Side-chain replacements in an antibody Fv against 8-oxo-dGTP diphosphatase

The target is 8-oxo-dGTP diphosphatase from Bacillota.

Target sequence: MTQVVAALIWNKTRLMICQRPKNKARGLLWEFVGGKVEPGETKPQALIRECREELAITVCVGEQFMETTHSYPDMTIHLTLFSCTIKEGTPKLLEHNDLRWITPEEITGFSFCPADQPILKRIMEENKK

Starting antibody Fv, numbered sequentially along each chain: VH: QVQLQESGPGLVKPSETLSLTCTVSGFSISSYEVHWVRQAPGKGLEWLGVILPVGLPNYNTPFTSRLTISVDTSKNQFSLKLSSVTAADTAVYYCARADENALDHWGQGTLVTVSS VL: EIVLTQSPDFQSVTPKEKVTITCRASQSVGLGLHWYQQKPDQSPKLLIKHADDLMSGIPSRFSGSGSGTDFTLTINSLEAEDAATYYCQQGNIFPWTFGQGTKLEIK

Structure prediction before any mutation:
């Protein structure tokens, strides 16, 4: 089971979503920025590294928002999502195909990776009316 | 062997509710979206909507007040209900699996005729 | 809503000719544009996903190209079984949309 971390990055009332590159598994589906935890890293350390590598930003890692397990045909992941803010930098698309800042109400306008579905449901529920 | 099969009544009276079922096999419904598409006789393809694995629906704009899509995970079945139908709703109705935003497997389709 | 406009609506073609079908999106869909073939009384069949990724089992005479708003489906050396209606579809943003279709017939 692969340990994966991802960032729920807020700017006021909007959250960041990223579109996977077409030549990767689940290509062009939407996700939260992140990646695999490497040997010797804590989950926050991995997330800070992934945000720098993928978006050229440095994040402040806040509280754990949710964790979930999902089985894909090619792998099983354990996904841990943290609330984050951008400490430094402006996002650049170093790996992702596109990036959007959306309100929770706009979530249903996008096709997300299957593993993110429980997280999306909680985001919508917690952001009330 | 991915399979999708639509079923339901082929004739529905105007003002009533069109109700269809899509039974799927050969893939995990938690890992793939199943979408509904229709095609009126002699016309093009029209996307109707989707229900995500965790129960979040998205419906095409003209149908938001009449369309309900649901899933029964224990039966591997998706349901489509379209209320207050008219002759304009006469079409072949398809369910199809999405992989990476493309509809890679389609059911055979079922014709629904709305007529008195 | 993203409108997809195909050209031509209809084309009568001679076997062995090269056929080009275009799809123009009203706003950018990136690479999220897919092509389908539909023969009479059959379900649509996915030919190409993500602009240029040919699906397994589809003959190599089919190819796709483009990004953003302008996309092309090409059939190099048309065969008789290619007589069908062809649709483009964007899956980048809901609601998903299809082009109006391009019908190819054999002369």

All structures and binding outcomes described here are computed predictions, and none comes from an experiment.

The first round makes the heavy-chain replacement L52F in CDR-H2, where Leu52 only grazes target Gln117. The variant is predicted to bind far better than its parent, the starting design. Phe52 rests against target Thr108, suggesting that the broad ring reaches a surface that leucine leaves uncovered. Heavy-chain Glu33 and Val54 gain packing on target Ser111 and Met124, respectively, while heavy-chain Ser31 loses its hydrogen bond to target His70. L52F is carried forward in the new parent.

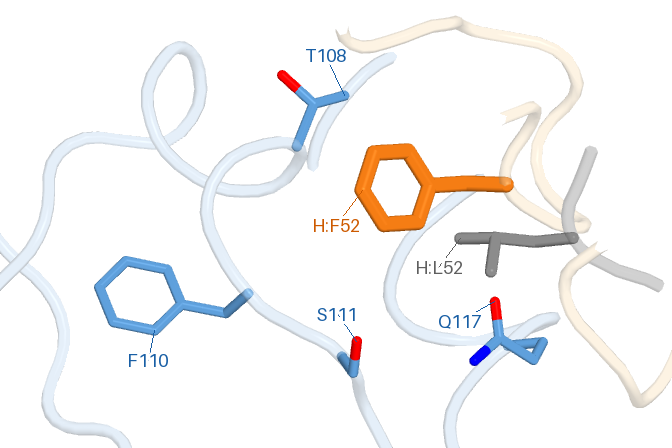
Heavy-chain L52F, with the old side chain in gray, the new one in orange, and target Thr108, Phe110, Ser111 and Gln117 in blue. The close-ups each come from a single predicted structure, whose polar contacts are dashed; the text follows the consensus of the predictions, so the two can differ.

Round two makes heavy-chain E100H in CDR-H3. Glu100 lies against target Arg26 and hydrogen-bonds to its backbone. Following the replacement, the complex shows greatly impaired predicted binding. His100 packs against target Arg26 and Gly27 and bonds to the backbone of both, so its own contacts do not explain the drop. Some packing is lost elsewhere, on target Thr108 and Met124 for example, and the negative charge of glutamate may matter beside an arginine. The parent keeps Glu100.

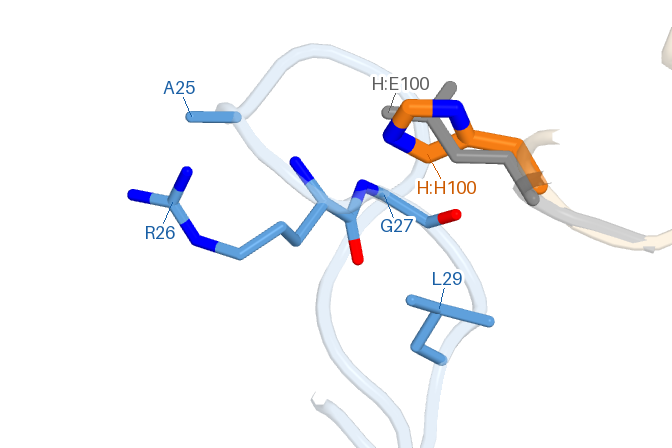
Heavy-chain E100H with target Ala25, Arg26, Gly27 and Leu29.

Round three makes heavy-chain S31A in CDR-H1, where Ser31 sits against target Pro114. This binder is expected to be about on par with the parent. Ala31 keeps the same contact, which suggests that the serine hydroxyl contributes little here. The parent is unchanged.

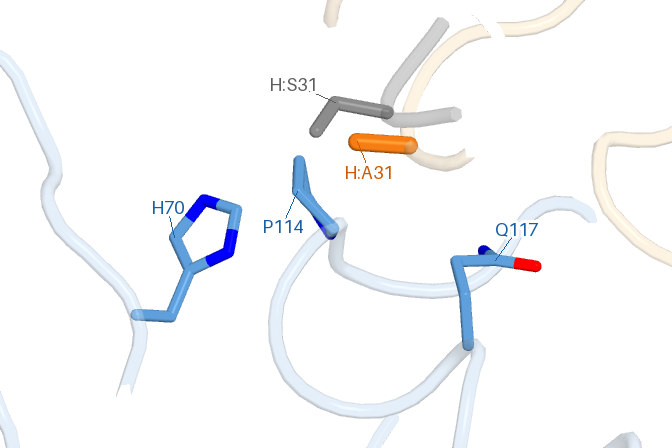
Heavy-chain S31A with target His70, Pro114 and Gln117.

Round four makes light-chain G32F in CDR-L1, where Gly32 has only faint contact with target Leu28. The variant falls far short of the parent in predicted binding. It cannot be placed on the target with confidence, so there are no new contacts to interpret. One possibility is that a phenyl ring needs more room than this site offers. The replacement is dropped.

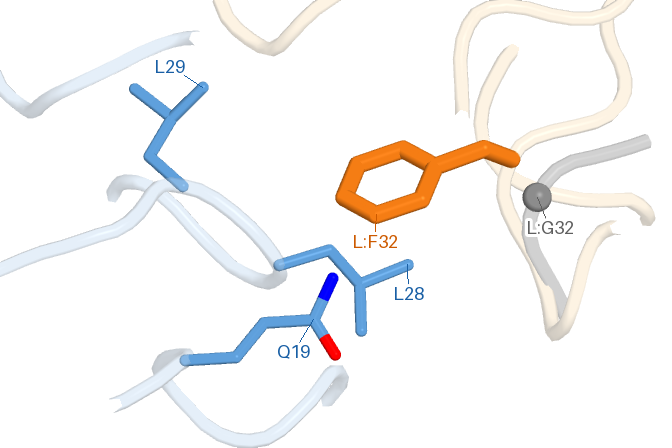
Light-chain G32F with target Gln19, Leu28 and Leu29.

Round five combines heavy-chain F52M/light-chain L31A. In the parent, heavy-chain Phe52 covers target Thr108, and light-chain Leu31, in CDR-L1, leans on target Lys22. With both replacements, modelled binding is much weaker. Met52 only brushes target Thr108, Phe110 and Gln117, whereas Ala31 still packs against Lys22. Heavy-chain Val54 also loses its packing on target Lys121 and Met124. Removing the aromatic ring is a plausible cause, but its effect cannot be separated from that of shortening the leucine. Neither replacement is kept.

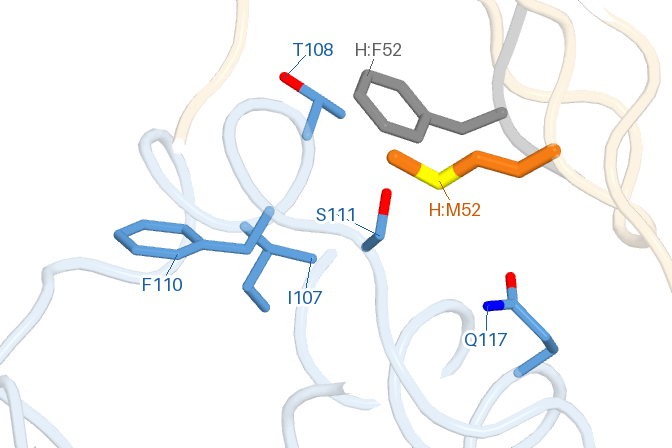
Heavy-chain F52M with target Ile107, Thr108, Phe110, Ser111 and Gln117.

Round six makes heavy-chain N101R in CDR-H3, where Asn101 hydrogen-bonds to the backbone of target Leu28. The prediction is a far looser binder than the parent. No reliable arrangement of the complex emerges, so any explanation is tentative. A short amide suits a close approach to the target backbone, and the long, charged arginine may not fit the same space. Asn101 stays.

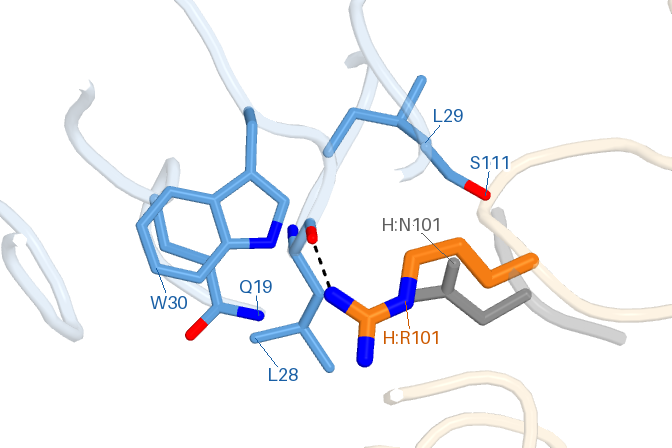
Heavy-chain N101R with target Gln19, Leu28, Leu29, Trp30 and Ser111.

Round seven makes heavy-chain E100G, at the glutamate that packs against target Arg26 and bonds to its backbone. This variant is computed to underperform the parent by a wide margin. Gly100 has only a glancing contact with target Leu29, and the neighboring heavy-chain Asn101 loses its bond to the backbone of target Leu28. Glycine may loosen the loop as well as remove contacts. Since histidine also fares poorly, the site seems to favor the particular charge and shape of glutamate, which the parent retains.

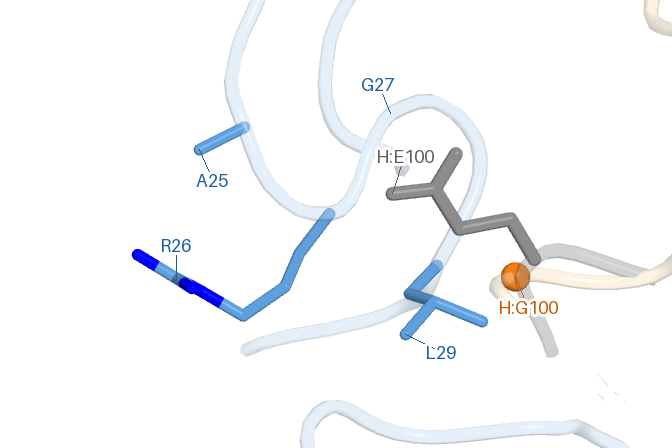
Heavy-chain E100G with target Ala25, Arg26, Gly27 and Leu29.

Round eight makes heavy-chain P53G in CDR-H2, where Pro53 rests on target Gln117. After this replacement, predicted binding drops sharply. Gly53 scarcely reaches Gln117, and heavy-chain Glu33 loses both its hydrogen bond and its packing with target Ser111, although other binder residues pick up contacts with that serine. Proline supplies a nonpolar surface and restricts the backbone, while glycine does neither, so either loss could be responsible. The parent keeps Pro53.

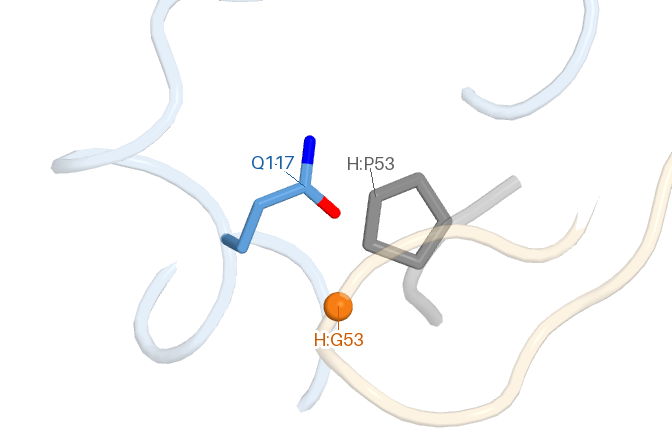
Heavy-chain P53G with target Gln117.

Round nine makes heavy-chain F52S, exchanging the ring that lies on target Thr108 for a small polar side chain. The binder is expected to be looser than the parent. Ser52 gives up the Thr108 packing and hydrogen-bonds to target Gln117, while heavy-chain Glu33 again loses its hold on target Ser111. The new bond may offer some compensation, but apparently too little to replace the ring. Phe52 remains in the parent.

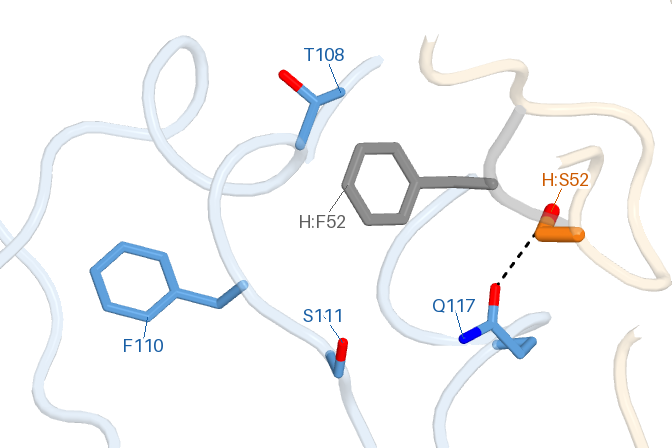
Heavy-chain F52S with target Thr108, Phe110, Ser111 and Gln117.

Round ten makes heavy-chain E100G/N101S. These CDR-H3 neighbors bond to the backbone of target Arg26 and Leu28, respectively, and Glu100 also packs against Arg26. The double variant is predicted to bind far less well than the parent. Both new residues merely skim target Leu29, and the antibody shifts on the target. Heavy-chain Ser31 and Tyr32 now meet target Pro73, while heavy-chain Phe52 loses its packing on target Thr108. Because E100G is already very costly alone, this round cannot tell us what N101S does. Both are discarded.

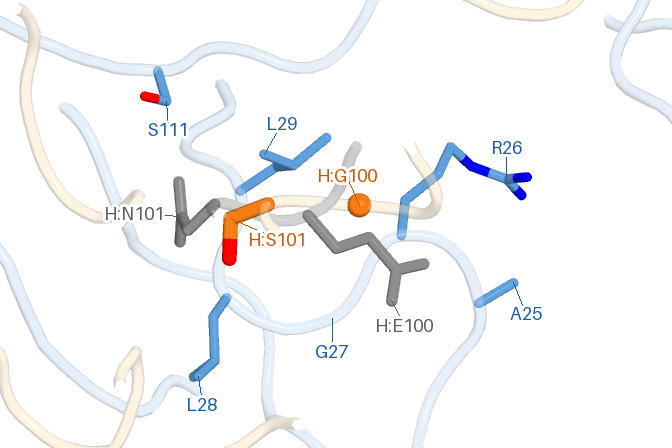
Heavy-chain E100G/N101S with target Arg26, Gly27, Leu28, Leu29 and Ser111.

Round eleven combines heavy-chain P57T/light-chain F94A. Heavy-chain Pro57, in CDR-H2, is in marginal contact with target Thr108, and light-chain Phe94, in CDR-L3, lies across target Gly109 and Phe110. Following these replacements, the complex shows improved predicted binding. Thr57 still hardly touches Thr108. Ala94 packs against Gly109 and makes a backbone-to-backbone hydrogen bond with it, a bond present in the starting design but absent from the parent. Nearby, heavy-chain Asn58 gains hydrogen bonding and packing with target Thr108, and heavy-chain Leu56 reaches target Leu120. The smaller alanine may let its loop settle closer, or removing the proline may let CDR-H2 adjust. Neither replacement is tested alone, so the gain belongs to the pair, and both join L52F in the new parent.

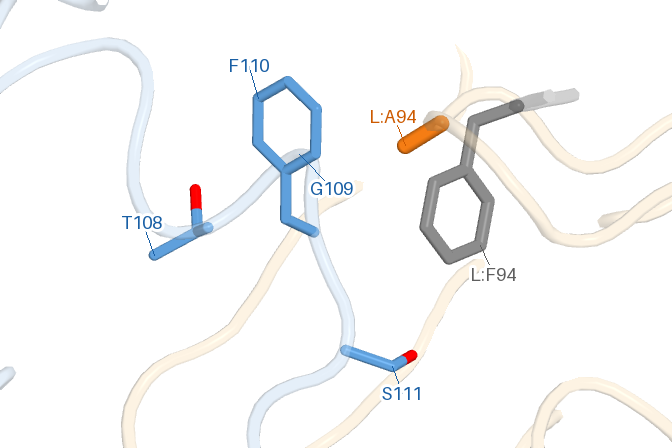
Light-chain F94A with target Thr108, Gly109, Phe110 and Ser111.

Round twelve makes heavy-chain S31D. In the current parent, Ser31 lightly touches target His70 and Pro114. The prediction puts this binder roughly level with the parent. Asp31 makes the same faint contacts. Taken with the alanine result, this suggests a peripheral position where neither a hydroxyl nor a negative charge matters much. Ser31 is retained.

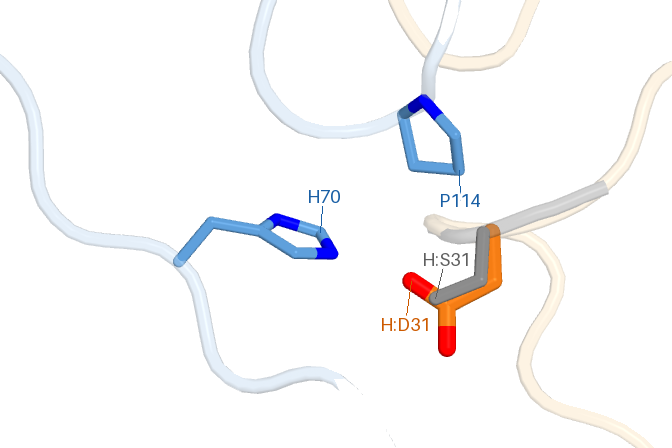
Heavy-chain S31D with target His70 and Pro114.

Round thirteen makes light-chain G32V, at the glycine that just reaches target Leu28. This variant outperforms the parent in modelled binding. Val32 packs against Leu28, although heavy-chain Glu100 loses a hydrogen bond to the backbone of target Gly27. A compact nonpolar side chain probably fills a small gap beside the leucine. A gap of limited size would also account for the poor showing of phenylalanine, though that was tried in an earlier parent. G32V is carried forward.

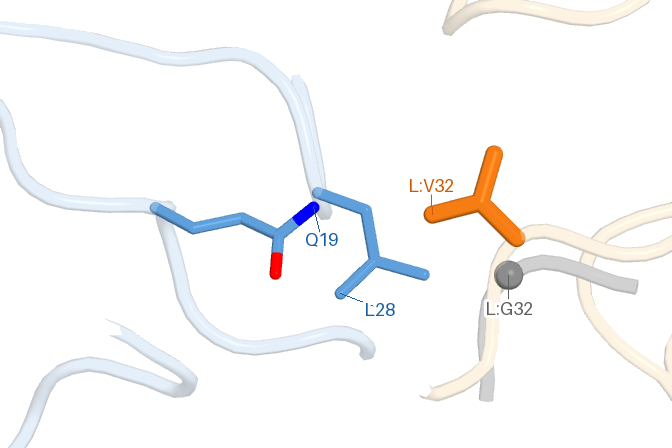
Light-chain G32V with target Gln19 and Leu28.

Round fourteen makes heavy-chain P53W, at the proline that sits against target Gln117. With this replacement, predicted binding is essentially unchanged. Trp53 spreads over target His70, Pro114, Gln117 and Pro118, with hydrogen bonds to Gln117 and the backbone of Pro114. The backbones of heavy-chain Ser30 and Val54 gain bonds to the target as well. Contacts alone do not explain the lack of improvement. Perhaps they are offset by the loss of proline's rigidity or the cost of burying polar groups. Unlike glycine, both proline and tryptophan pack against Gln117, which may be the main requirement here. The parent keeps Pro53.

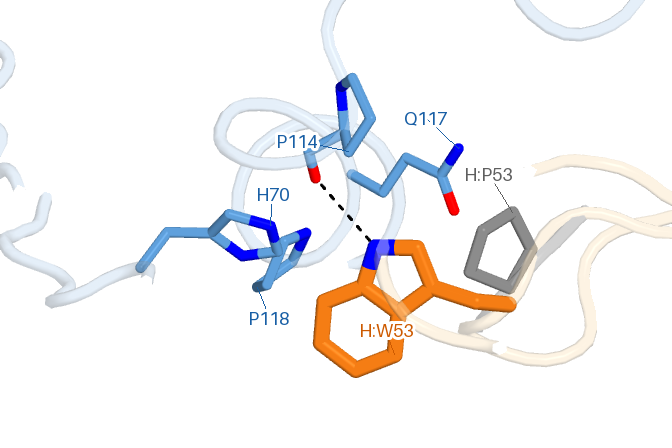
Heavy-chain P53W with target His70, Pro114, Gln117 and Pro118.

Round fifteen makes light-chain D52N in CDR-L2, where Asp52 forms a salt bridge with target Lys22. The binder is expected to hold about as tightly as the parent. Asn52 hydrogen-bonds to the same lysine. A neutral partner may suffice because light-chain Asp53 also forms a salt bridge with Lys22. The replacement is not adopted.

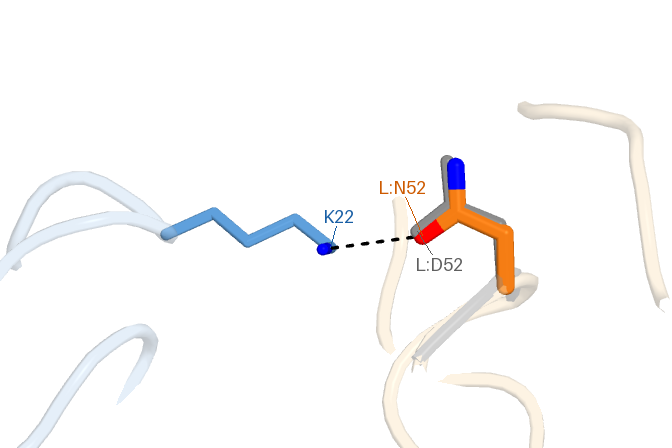
Light-chain D52N with target Lys22.

The best design overall is the variant from round thirteen, carrying heavy-chain L52F/P57T and light-chain G32V/F94A. It is predicted to bind far better than the starting design, and its interface is modelled with confidence.

Its sequence is: VH: QVQLQESGPGLVKPSETLSLTCTVSGFSISSYEVHWVRQAPGKGLEWLGVIFPVGLTNYNTPFTSRLTISVDTSKNQFSLKLSSVTAADTAVYYCARADENALDHWGQGTLVTVSS VL: EIVLTQSPDFQSVTPKEKVTITCRASQSVGLVLHWYQQKPDQSPKLLIKHADDLMSGIPSRFSGSGSGTDFTLTINSLEAEDAATYYCQQGNIAPWTFGQGTKLEIK

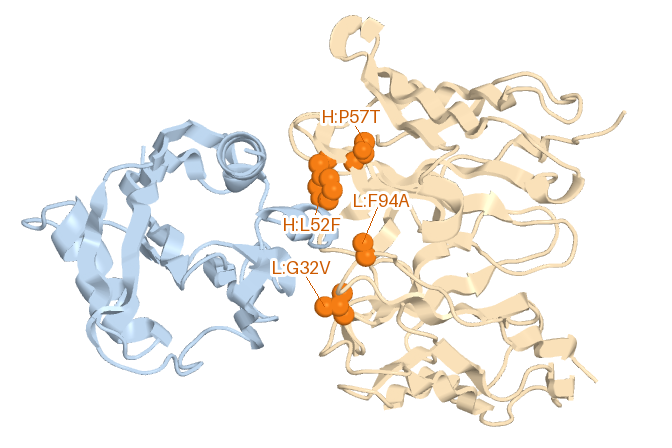
The whole final complex, with the target in pale blue, the binder in pale orange, and the side chains that differ from the start as orange spheres.

Against this target, the predictions favor a close fit along the stretch from Thr108 to Ser111. Phenylalanine is the best residue tried at heavy-chain position 52, where it covers target Thr108. Around it, heavy-chain Asn58 and Glu33 hydrogen-bond to target Thr108 and Ser111, and light-chain Ile93 meets target Phe110. Light-chain Ala94 bonds through its backbone to target Gly109 and is favored together with heavy-chain Thr57. The target helix from Gln117 to Met124 is met by the nonpolar heavy-chain Pro53, Val54 and Leu56, with no predicted advantage in enlarging the proline to tryptophan.

Along the target stretch from Lys22 to Leu28, the predictions favor keeping heavy-chain Glu100 and Asn101, polar residues that bond to the target backbone, and placing a compact nonpolar side chain such as valine at light-chain position 32. Target Lys22 is surrounded by light-chain Leu31, His50, Asp52 and Asp53, and a neutral amide serves about as well as the acid at position 52 of that chain. Heavy-chain position 31 accepts serine, alanine or aspartate.

The predictions disfavor glycine at heavy-chain positions 53 and 100, histidine at heavy-chain 100, arginine at heavy-chain 101, leucine or serine at heavy-chain 52, and a bulky ring at light-chain 32. Overall, they favor side chains whose size and chemistry match the local surface, and extra contacts alone do not ensure tighter predicted binding.